# Design review: a minibinder against ostreolysin A6

A glutamate sat at the heart of the binding site on ostreolysin A6, a protein from Agaricomycetes fungi, placing a negative charge beside a hydrophobic patch on its β-strands.

Target sequence: MAYAQWVIIIIHNVGSQDVKIKNLKASWGKLHADGDKDAEVSASNYEGKIVKPDEKLQINACGRSDAAEGTTGTFDLVDPADGDKQVRHFYWDCPWGSKTNTWTVSGSNTKWMIEYSGQNLDSGALGTITVDTLKKGN

Starting 82-residue minibinder: QTIEEVLQELAKAKEVKKDSPAFKKLVELLKKKYGSGVVEKDLFKLVQEAKKGEYDDGERANQNTPEEKKARAIRYEVLKIL

A model of the two together, with the target as the first chain:
Amino acid sequence: MAYAQWVIIIIHNVGSQDVKIKNLKASWGKLHADGDKDAEVSASNYEGKIVKPDEKLQINACGRSDAAEGTTGTFDLVDPADGDKQVRHFYWDCPWGSKTNTWTVSGSNTKWMIEYSGQNLDSGALGTITVDTLKKGN
Amino acid sequence: QTIEEVLQELAKAKEVKKDSPAFKKLVELLKKKYGSGVVEKDLFKLVQEAKKGEYDDGERANQNTPEEKKARAIRYEVLKIL
């Protein structure tokens, strides 16, 4: 099957303060339009986008059809009200072949809560990952 | 009195105890909204951690069971204000 290595990341701002995406990069594979893995999109389309309260931002990534290549990438969520300080750093890897997947969330910004679900850390597609973000009231 | 108003009272308090009227009211309102599965001990811990700025997700990987979705909604309501 073409594009067996894929991930969908849905950032959902469940708080009351804006969050911003920066530094999205697909180091292996490509980003693509929703519902169309053949329609590659540029990571620059995401740079600096604001996810407002209750809004969602969707990132779609897959391998390339002309190579034995999965999808690997990174991005940051940052706090635009706090000088674009990092909230968290995200890394995904859905390697070509019968290998296990990786999804990691790092960073130590204690003003924010990040919760996620849906990742497949075995073989196959990484799947659809929902990332809930919330700036604490404290 | 709404959940938001009670949480704002809790945010202003120097200290929240299990017998605090505002905390008891919060328990009552959340049980009304989310059902009898609301566990007062867990809610108290969440409120204490939120007020101290000590709530830490720690790369929380959520499950999507009905019970976890409910717990998550409660956490979000509390953490938005406290």
């Amino acid at each position: 099957m073409a594009y067996a290595q894929w991930v969908i990341i849905i950032i959902h701002n469940v708080g009351s303060q804006d969050v911003k995406i920066k530094n999205l990069k697909a180091s292996w594979g490509k980003l693509h339009a929703d519902g169309d893995k053949d329609a590659e999109v540029s990571a620059s389309n995401y740079e600096g986008k604001i996810v407002k309260p209750d809004e969602k931002l969707q990132i779609n990534a897959c391998g390339r059809s002309d190579a034995a290549e999965g999808t690997t990438g990174t991005f940051d969520l940052v706090d635009p009200a706090d000088g674009d300080k990092q909230v968290r750093h995200f890394y995904w890897d859905c390697p070509w072949g019968s290998k296990t997947n990786t999804w990691t969330v790092s960073g130590s910004n204690t003003k924010w809560m990040i919760e996620y679900s849906g990742q497949n850390l075995d073989s196959g597609a990484l799947g659809t990952i929902t990332v809930d973000t919330l700036k604490k009231g404290n | 009195q709404t959940i938001e108003e009670v949480l704002q009272e809790l945010a202003k308090a120097k200290e929240v105890k299990k017998d605090s009227p505002a905390f008891k009211k919060l328990v009552e309102l959340l049980k009304k909204k989310y059902g009898s599965g609301v566990v007062e001990k867990d809610l108290f811990k969440l409120v204490q951690e939120a007020k101290k700025g000590e709530y830490d997700d720690g790369e929380r990987a959520n499950q999507n069971t009905p019970e976890e979705k409910k717990a998550r909604a409660i956490r979000y309501e509390v953490l938005k204000i406290l």

That glutamate, target E115, initially met binder Y55, R60, N62 and R75. A binder loop ran along target M113 to S117, while the binder's fourth helix covered target V14, M113 and L134. All structures and binding changes described here were computed, and none was confirmed by measurement. Each variant was compared with the baseline, the best design up to that point.

## 1. Y76L

Calculations indicated that Y76L strongly disfavored complex formation, and it was dropped. In the fourth helix, binder Y76 had rested against target V14, M113, D132 and L134 and hydrogen-bonded to D132. Leucine lacks both ring and hydroxyl, but the variant could not be placed reliably enough to interpret its contacts.

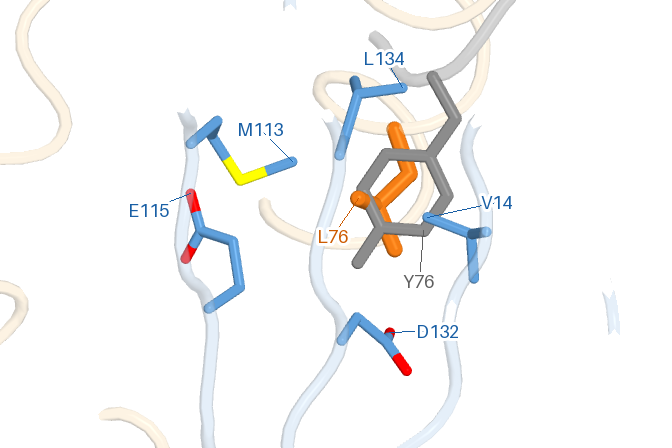
Y76L, with the old side chain in gray, the new one in orange, and target V14, M113, E115, D132 and L134 in blue. Throughout, dashed lines are the polar contacts of just the one model drawn; a bond that most other predictions lack is treated as absent in the text.

## 2. E59N

The predicted interface with E59N was better than the baseline's, and the substitution was kept. The loop glutamate had simply leaned on target V105. Asparagine preserved that contact and hydrogen-bonded to target R88 and the backbone of V105 and G107, while its own backbone bonded to Y116. An amide both donates and accepts hydrogen bonds, which probably suited this arrangement.

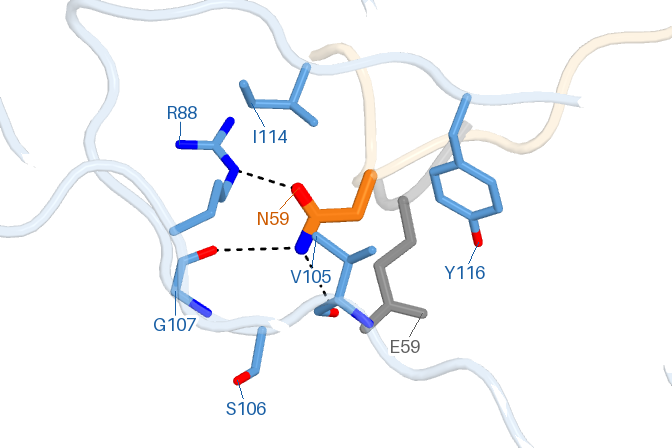
E59N with target R88, V105, G107 and Y116.

## 3. Y76R

The binder received Y76R, and the computed outcome was a steep decline in binding, so tyrosine stayed. Arginine formed salt bridges with target E115 and D132 but no longer covered M113, and binder D57 and N59 lost polar contacts in the loop. Pairing charges apparently could not replace an aromatic ring on this partly hydrophobic surface.

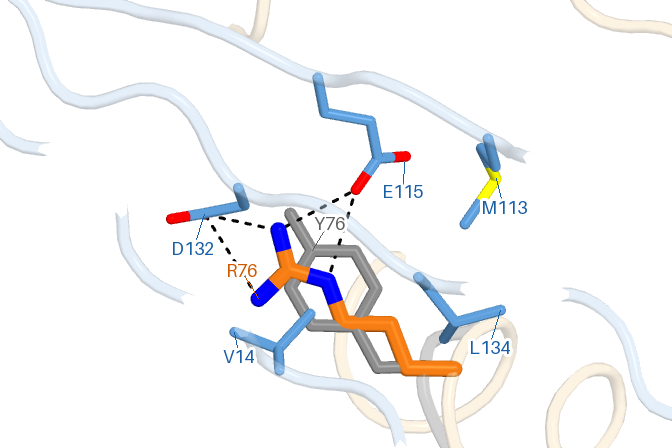
Y76R with target V14, M113, E115, D132 and L134.

## 4. Y76K

With Y76K, the binder was predicted to bind much less strongly, and the baseline stood. No dependable bound structure emerged, leaving the new contacts unknown. A flexible, charged lysine was plausibly a poor replacement for the flat ring that had covered target V14, M113 and L134.

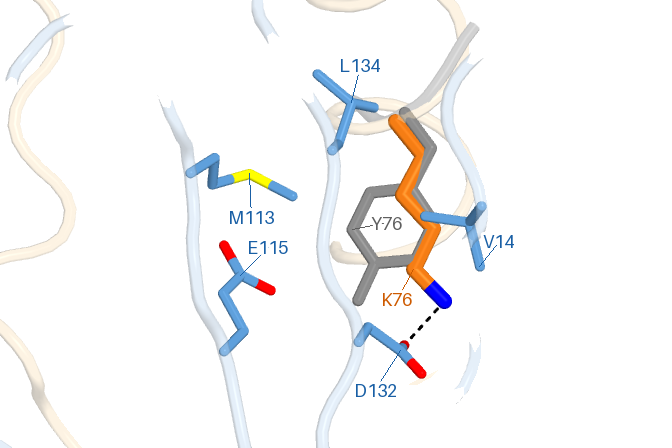
Y76K with target V14, M113, E115, D132 and L134.

## 5. L82M

When the binder carried L82M, its expected affinity held about steady, and leucine was retained. This terminal residue had made a backbone hydrogen bond to target N138, whereas methionine only grazed G137 and N138. That bond between the chain ends seemed to contribute little.

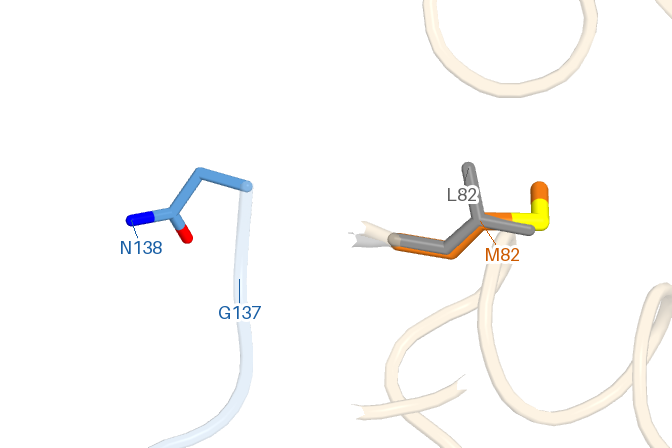
L82M with target G137 and N138.

## 6. Y76L on the E59N baseline

Calculations on Y76L, now alongside N59, indicated that it strongly disfavored the complex, and it was again discarded. Leucine still reached target V14 and M113 but lost the packing against D132 and L134 and the hydrogen bond to D132. Hydrophobicity alone appeared insufficient, although the roles of ring and hydroxyl were not separated.

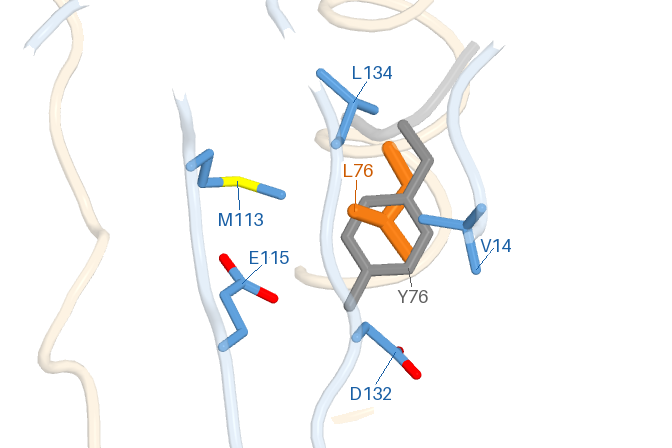
Y76L with target V14, M113, E115, D132 and L134.

## 7. D57G

The modelled interface with D57G was far better, making this variant the baseline. The loop aspartate had formed a salt bridge with target R88, contacted M113 and hydrogen-bonded to the I114 backbone. Glycine made little contact itself, but the backbone of binder D56 now bonded to target R88 and I114, and binder Y55 settled against target M113. Binder N59 meanwhile let go of target R88 and V105. Glycine's small size and conformational freedom probably let the loop fit the target strand better.

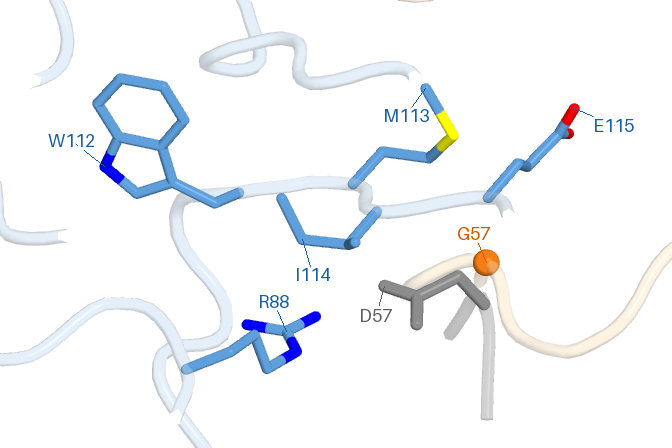
D57G with target R88, M113, I114 and E115.

## 8. I81V

I81V was introduced at the end of the fourth helix, with essentially no change in predicted binding, and was not kept. Both residues only brushed target G137 and N138, so the shorter side chain presumably had little to lose.

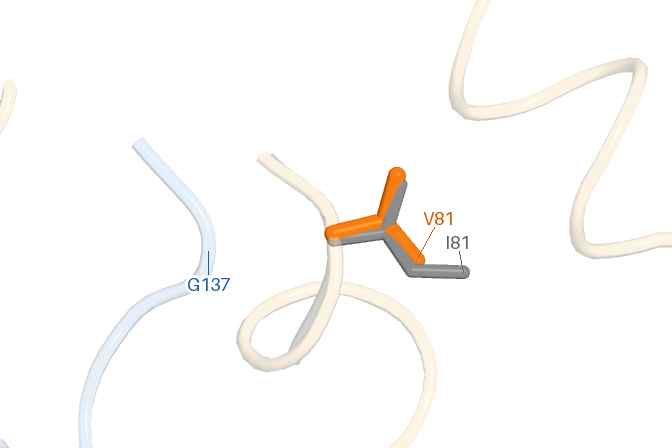
I81V with target G137.

## 9. N59D

With N59D, the binder was expected to bind about as strongly, so asparagine remained. Both residues lay against target Y116 and hydrogen-bonded to Q119. In the rearranged loop, this position seemed to tolerate a negative charge.

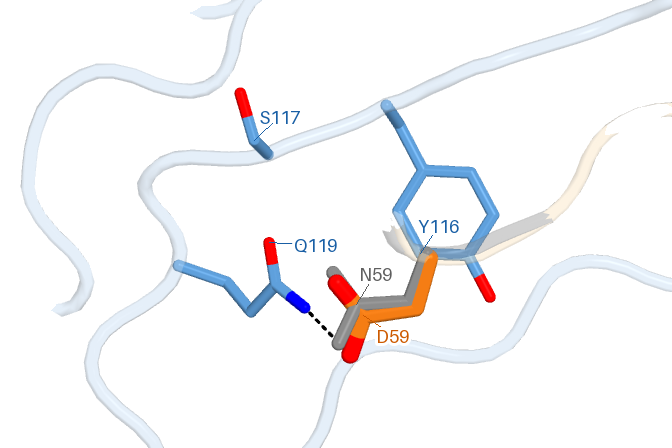
N59D with target Y116, S117 and Q119.

## 10. A61L

With the binder carrying A61L, computed affinity stayed roughly level, and the baseline was unchanged. Alanine and leucine alike made only glancing contact with target S117, suggesting that this loop position offered no surface for extra hydrophobic bulk to cover.

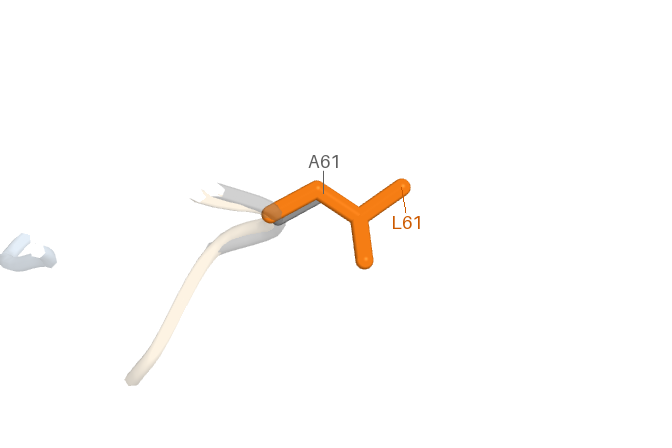
A61L, with no target residue near enough to be drawn.

## 11. G53T

Calculations indicated that G53T heavily disfavored complex formation, and it was rejected. The loop glycine's backbone had hydrogen-bonded to target K136, while threonine made no lasting contact. Binder Y55 also lost its packing against target M113 and its bonds to E115 and K136, though binder A50, Y55 and N59 found other contacts. A β-branched residue probably could not adopt the backbone shape that positioned Y55.

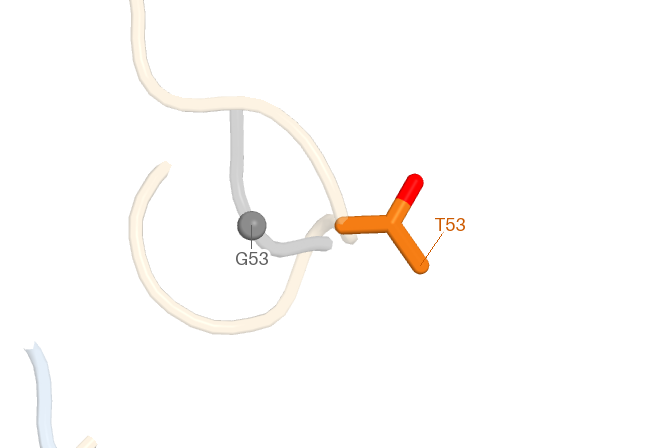
G53T, with the old binder laid onto the new pose and no target residue near enough to be drawn.

## 12. D56I

The predicted interface with D56I was about equal to the baseline's, and aspartate stayed. Isoleucine gave up the salt bridge to target K136 but lay against R88 and T110, and the backbone bonds to R88 and I114 survived. Binder R60 lost a hydrogen bond to target S117. Either this loop position worked mainly through its backbone, or the new packing offset the losses.

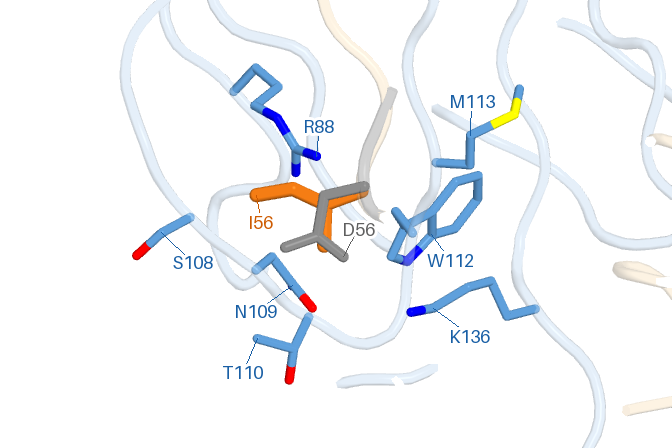
D56I with target R88, T110, M113 and K136.

## 13. N59L

N59L was made in the loop, left modelled binding about the same, and was not adopted. Leucine kept the contact with target Y116 but could not hydrogen-bond to Q119. Together with N59D, this suggested a permissive position once binder G57 was present.

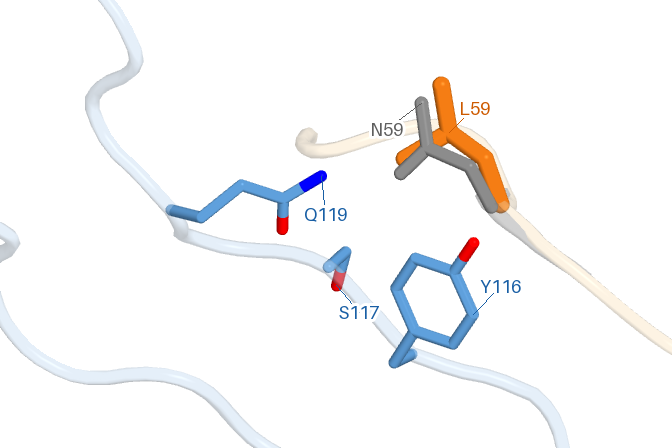
N59L with target Y116, S117 and Q119.

## 14. Y55N

With Y55N, the binder was predicted to bind far more weakly, so tyrosine was retained. It had covered target M113 and E115 and hydrogen-bonded to E115, whereas asparagine kept only the backbone bond to K136. Neighboring binder D56 lost its links to target R88, I114 and K136, and new hydrogen bonds from binder G57 and N59 did not compensate. The ring likely both buried target surface and held the loop in register.

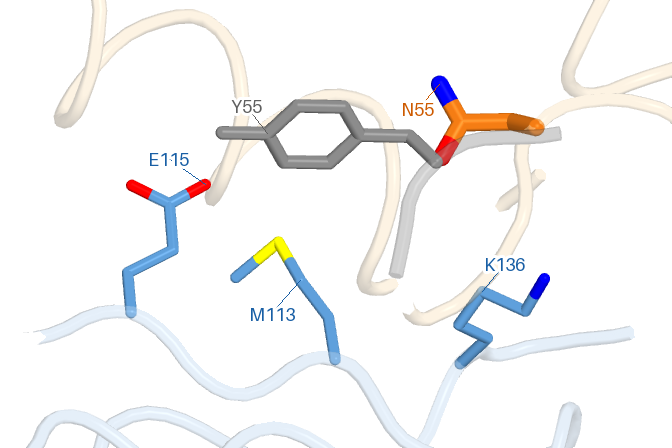
Y55N with target M113, E115 and K136.

## 15. Q63W

When the binder carried Q63W, its predicted affinity rose, and this variant became the baseline. The loop glutamine had made no persistent contact, but tryptophan spread across target E115, S117, T130 and D132. Binder R72 took over the salt bridge to target D132 from binder R60, which also traded hydrogen bonds to target S117 and T130 for a backbone bond to S117. The broad indole probably helped by covering more of the strand surface.

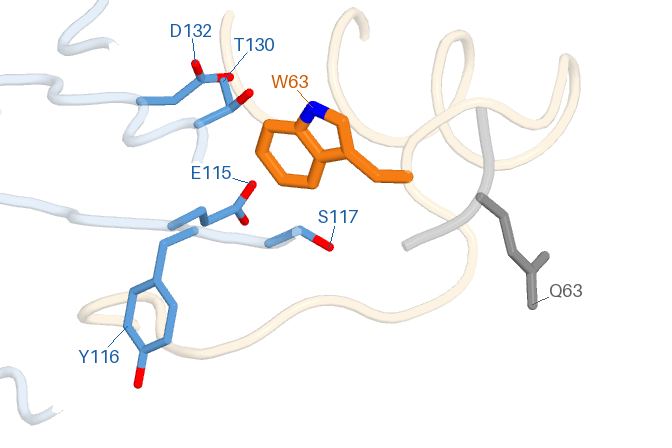
Q63W with target E115, S117, T130 and D132.

## 16. W63P

Calculations indicated that W63P sharply disfavored the complex, and tryptophan stayed. Its broad footprint shrank to a marginal contact with target S117, and binder R60 lost its backbone bond to that residue. Besides removing the indole, proline may have constrained the loop unfavorably.

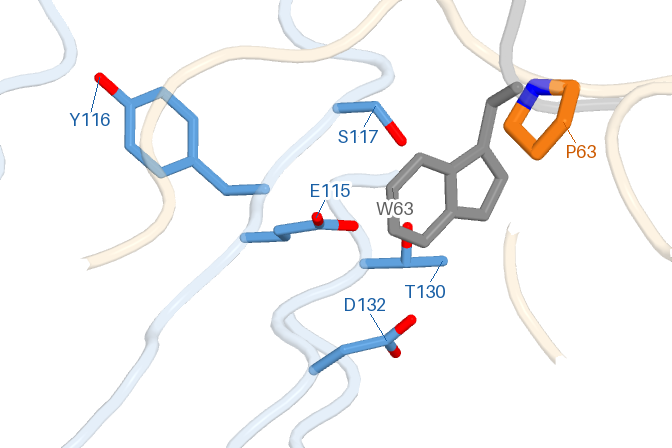
W63P with target E115, S117, T130 and D132.

## 17. R72Q

The computed interface with R72Q was worse than the baseline's, and the substitution was dropped. Arginine had reached from the fourth helix to form a salt bridge with target D132, while glutamine scarcely met E115 or D132. This acidic patch seemed to prefer the longer, positively charged side chain.

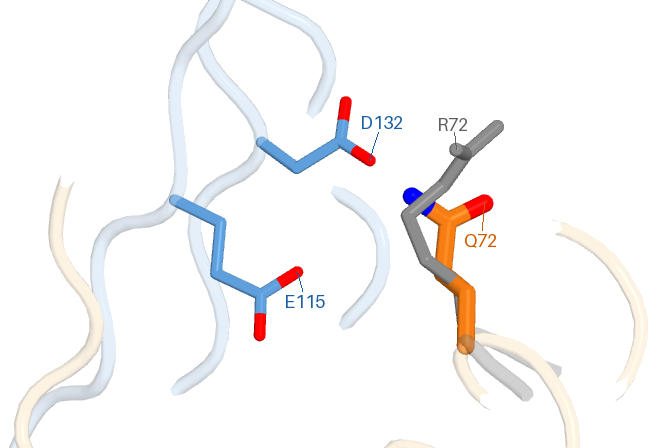
R72Q with target E115 and D132.

## 18. A11L

A11L was placed in the binder's first helix, with no appreciable change in predicted binding, and alanine was kept. Leucine turned a faint contact with target N138 into direct packing, but covering a polar terminal residue apparently added little.

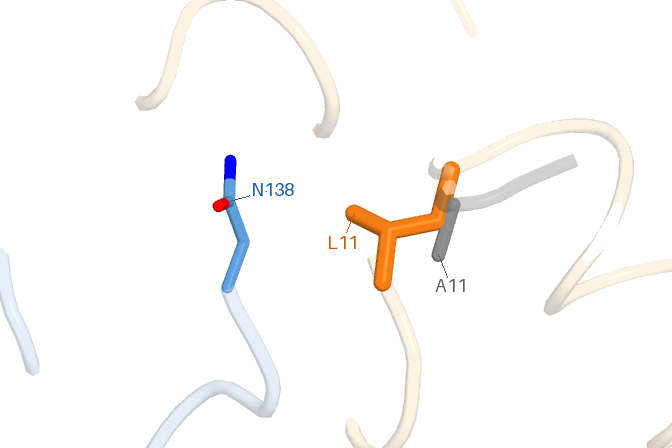
A11L with target N138.

## 19. K80Y

With K80Y, the binder was expected to bind less strongly, and lysine remained. From the fourth helix, it had lain along target G15 and L134, hydrogen-bonded to the V14 backbone and paired its own backbone with G137. Tyrosine only skimmed target G15, L134 and G137. A slender, flexible chain with a terminal donor probably fitted here better than a rigid ring.

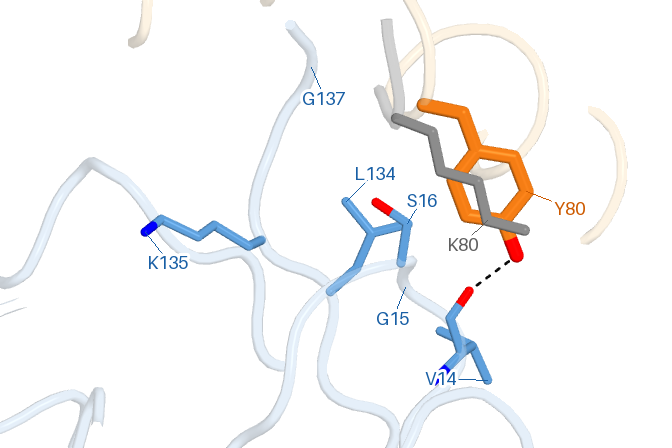
K80Y with target V14, G15, L134 and G137.

## The resulting design and what the target favored

The best design combined D57G, E59N and Q63W. It was predicted to bind far better than the start, and its interface was modelled with confidence.

Final sequence: QTIEEVLQELAKAKEVKKDSPAFKKLVELLKKKYGSGVVEKDLFKLVQEAKKGEYDGGNRANWNTPEEKKARAIRYEVLKIL

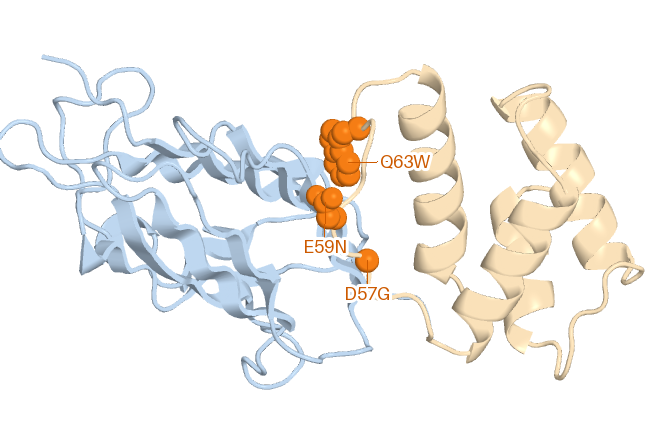
The final complex, with the target in pale blue, the binder in pale orange and side chains differing from the start as orange spheres.

The predictions favored aromatic binder residues around target E115: Y55 over M113, W63 across S117, T130 and D132, and Y76 joining the hydrophobic patch to the acidic pair E115 and D132. Binder R72 and R75 supplied complementary charge, while binder L79 and K80 lay against target L134, although R75 and L79 were never varied.

They also favored a loop able to pair its backbone with target I114 and Y116, with glycine at binder positions 53 and 57. Asparagine at binder position 59 helped initially, but aspartate and leucine did about as well after D57G. Binder positions 11, 56, 61, 81 and 82 tolerated the substitutions tried without gain. The changes to avoid, on these predictions, were replacing the aromatic anchors with nonaromatic residues, branching position 53, neutralizing R72 and putting a bulky ring in place of K80.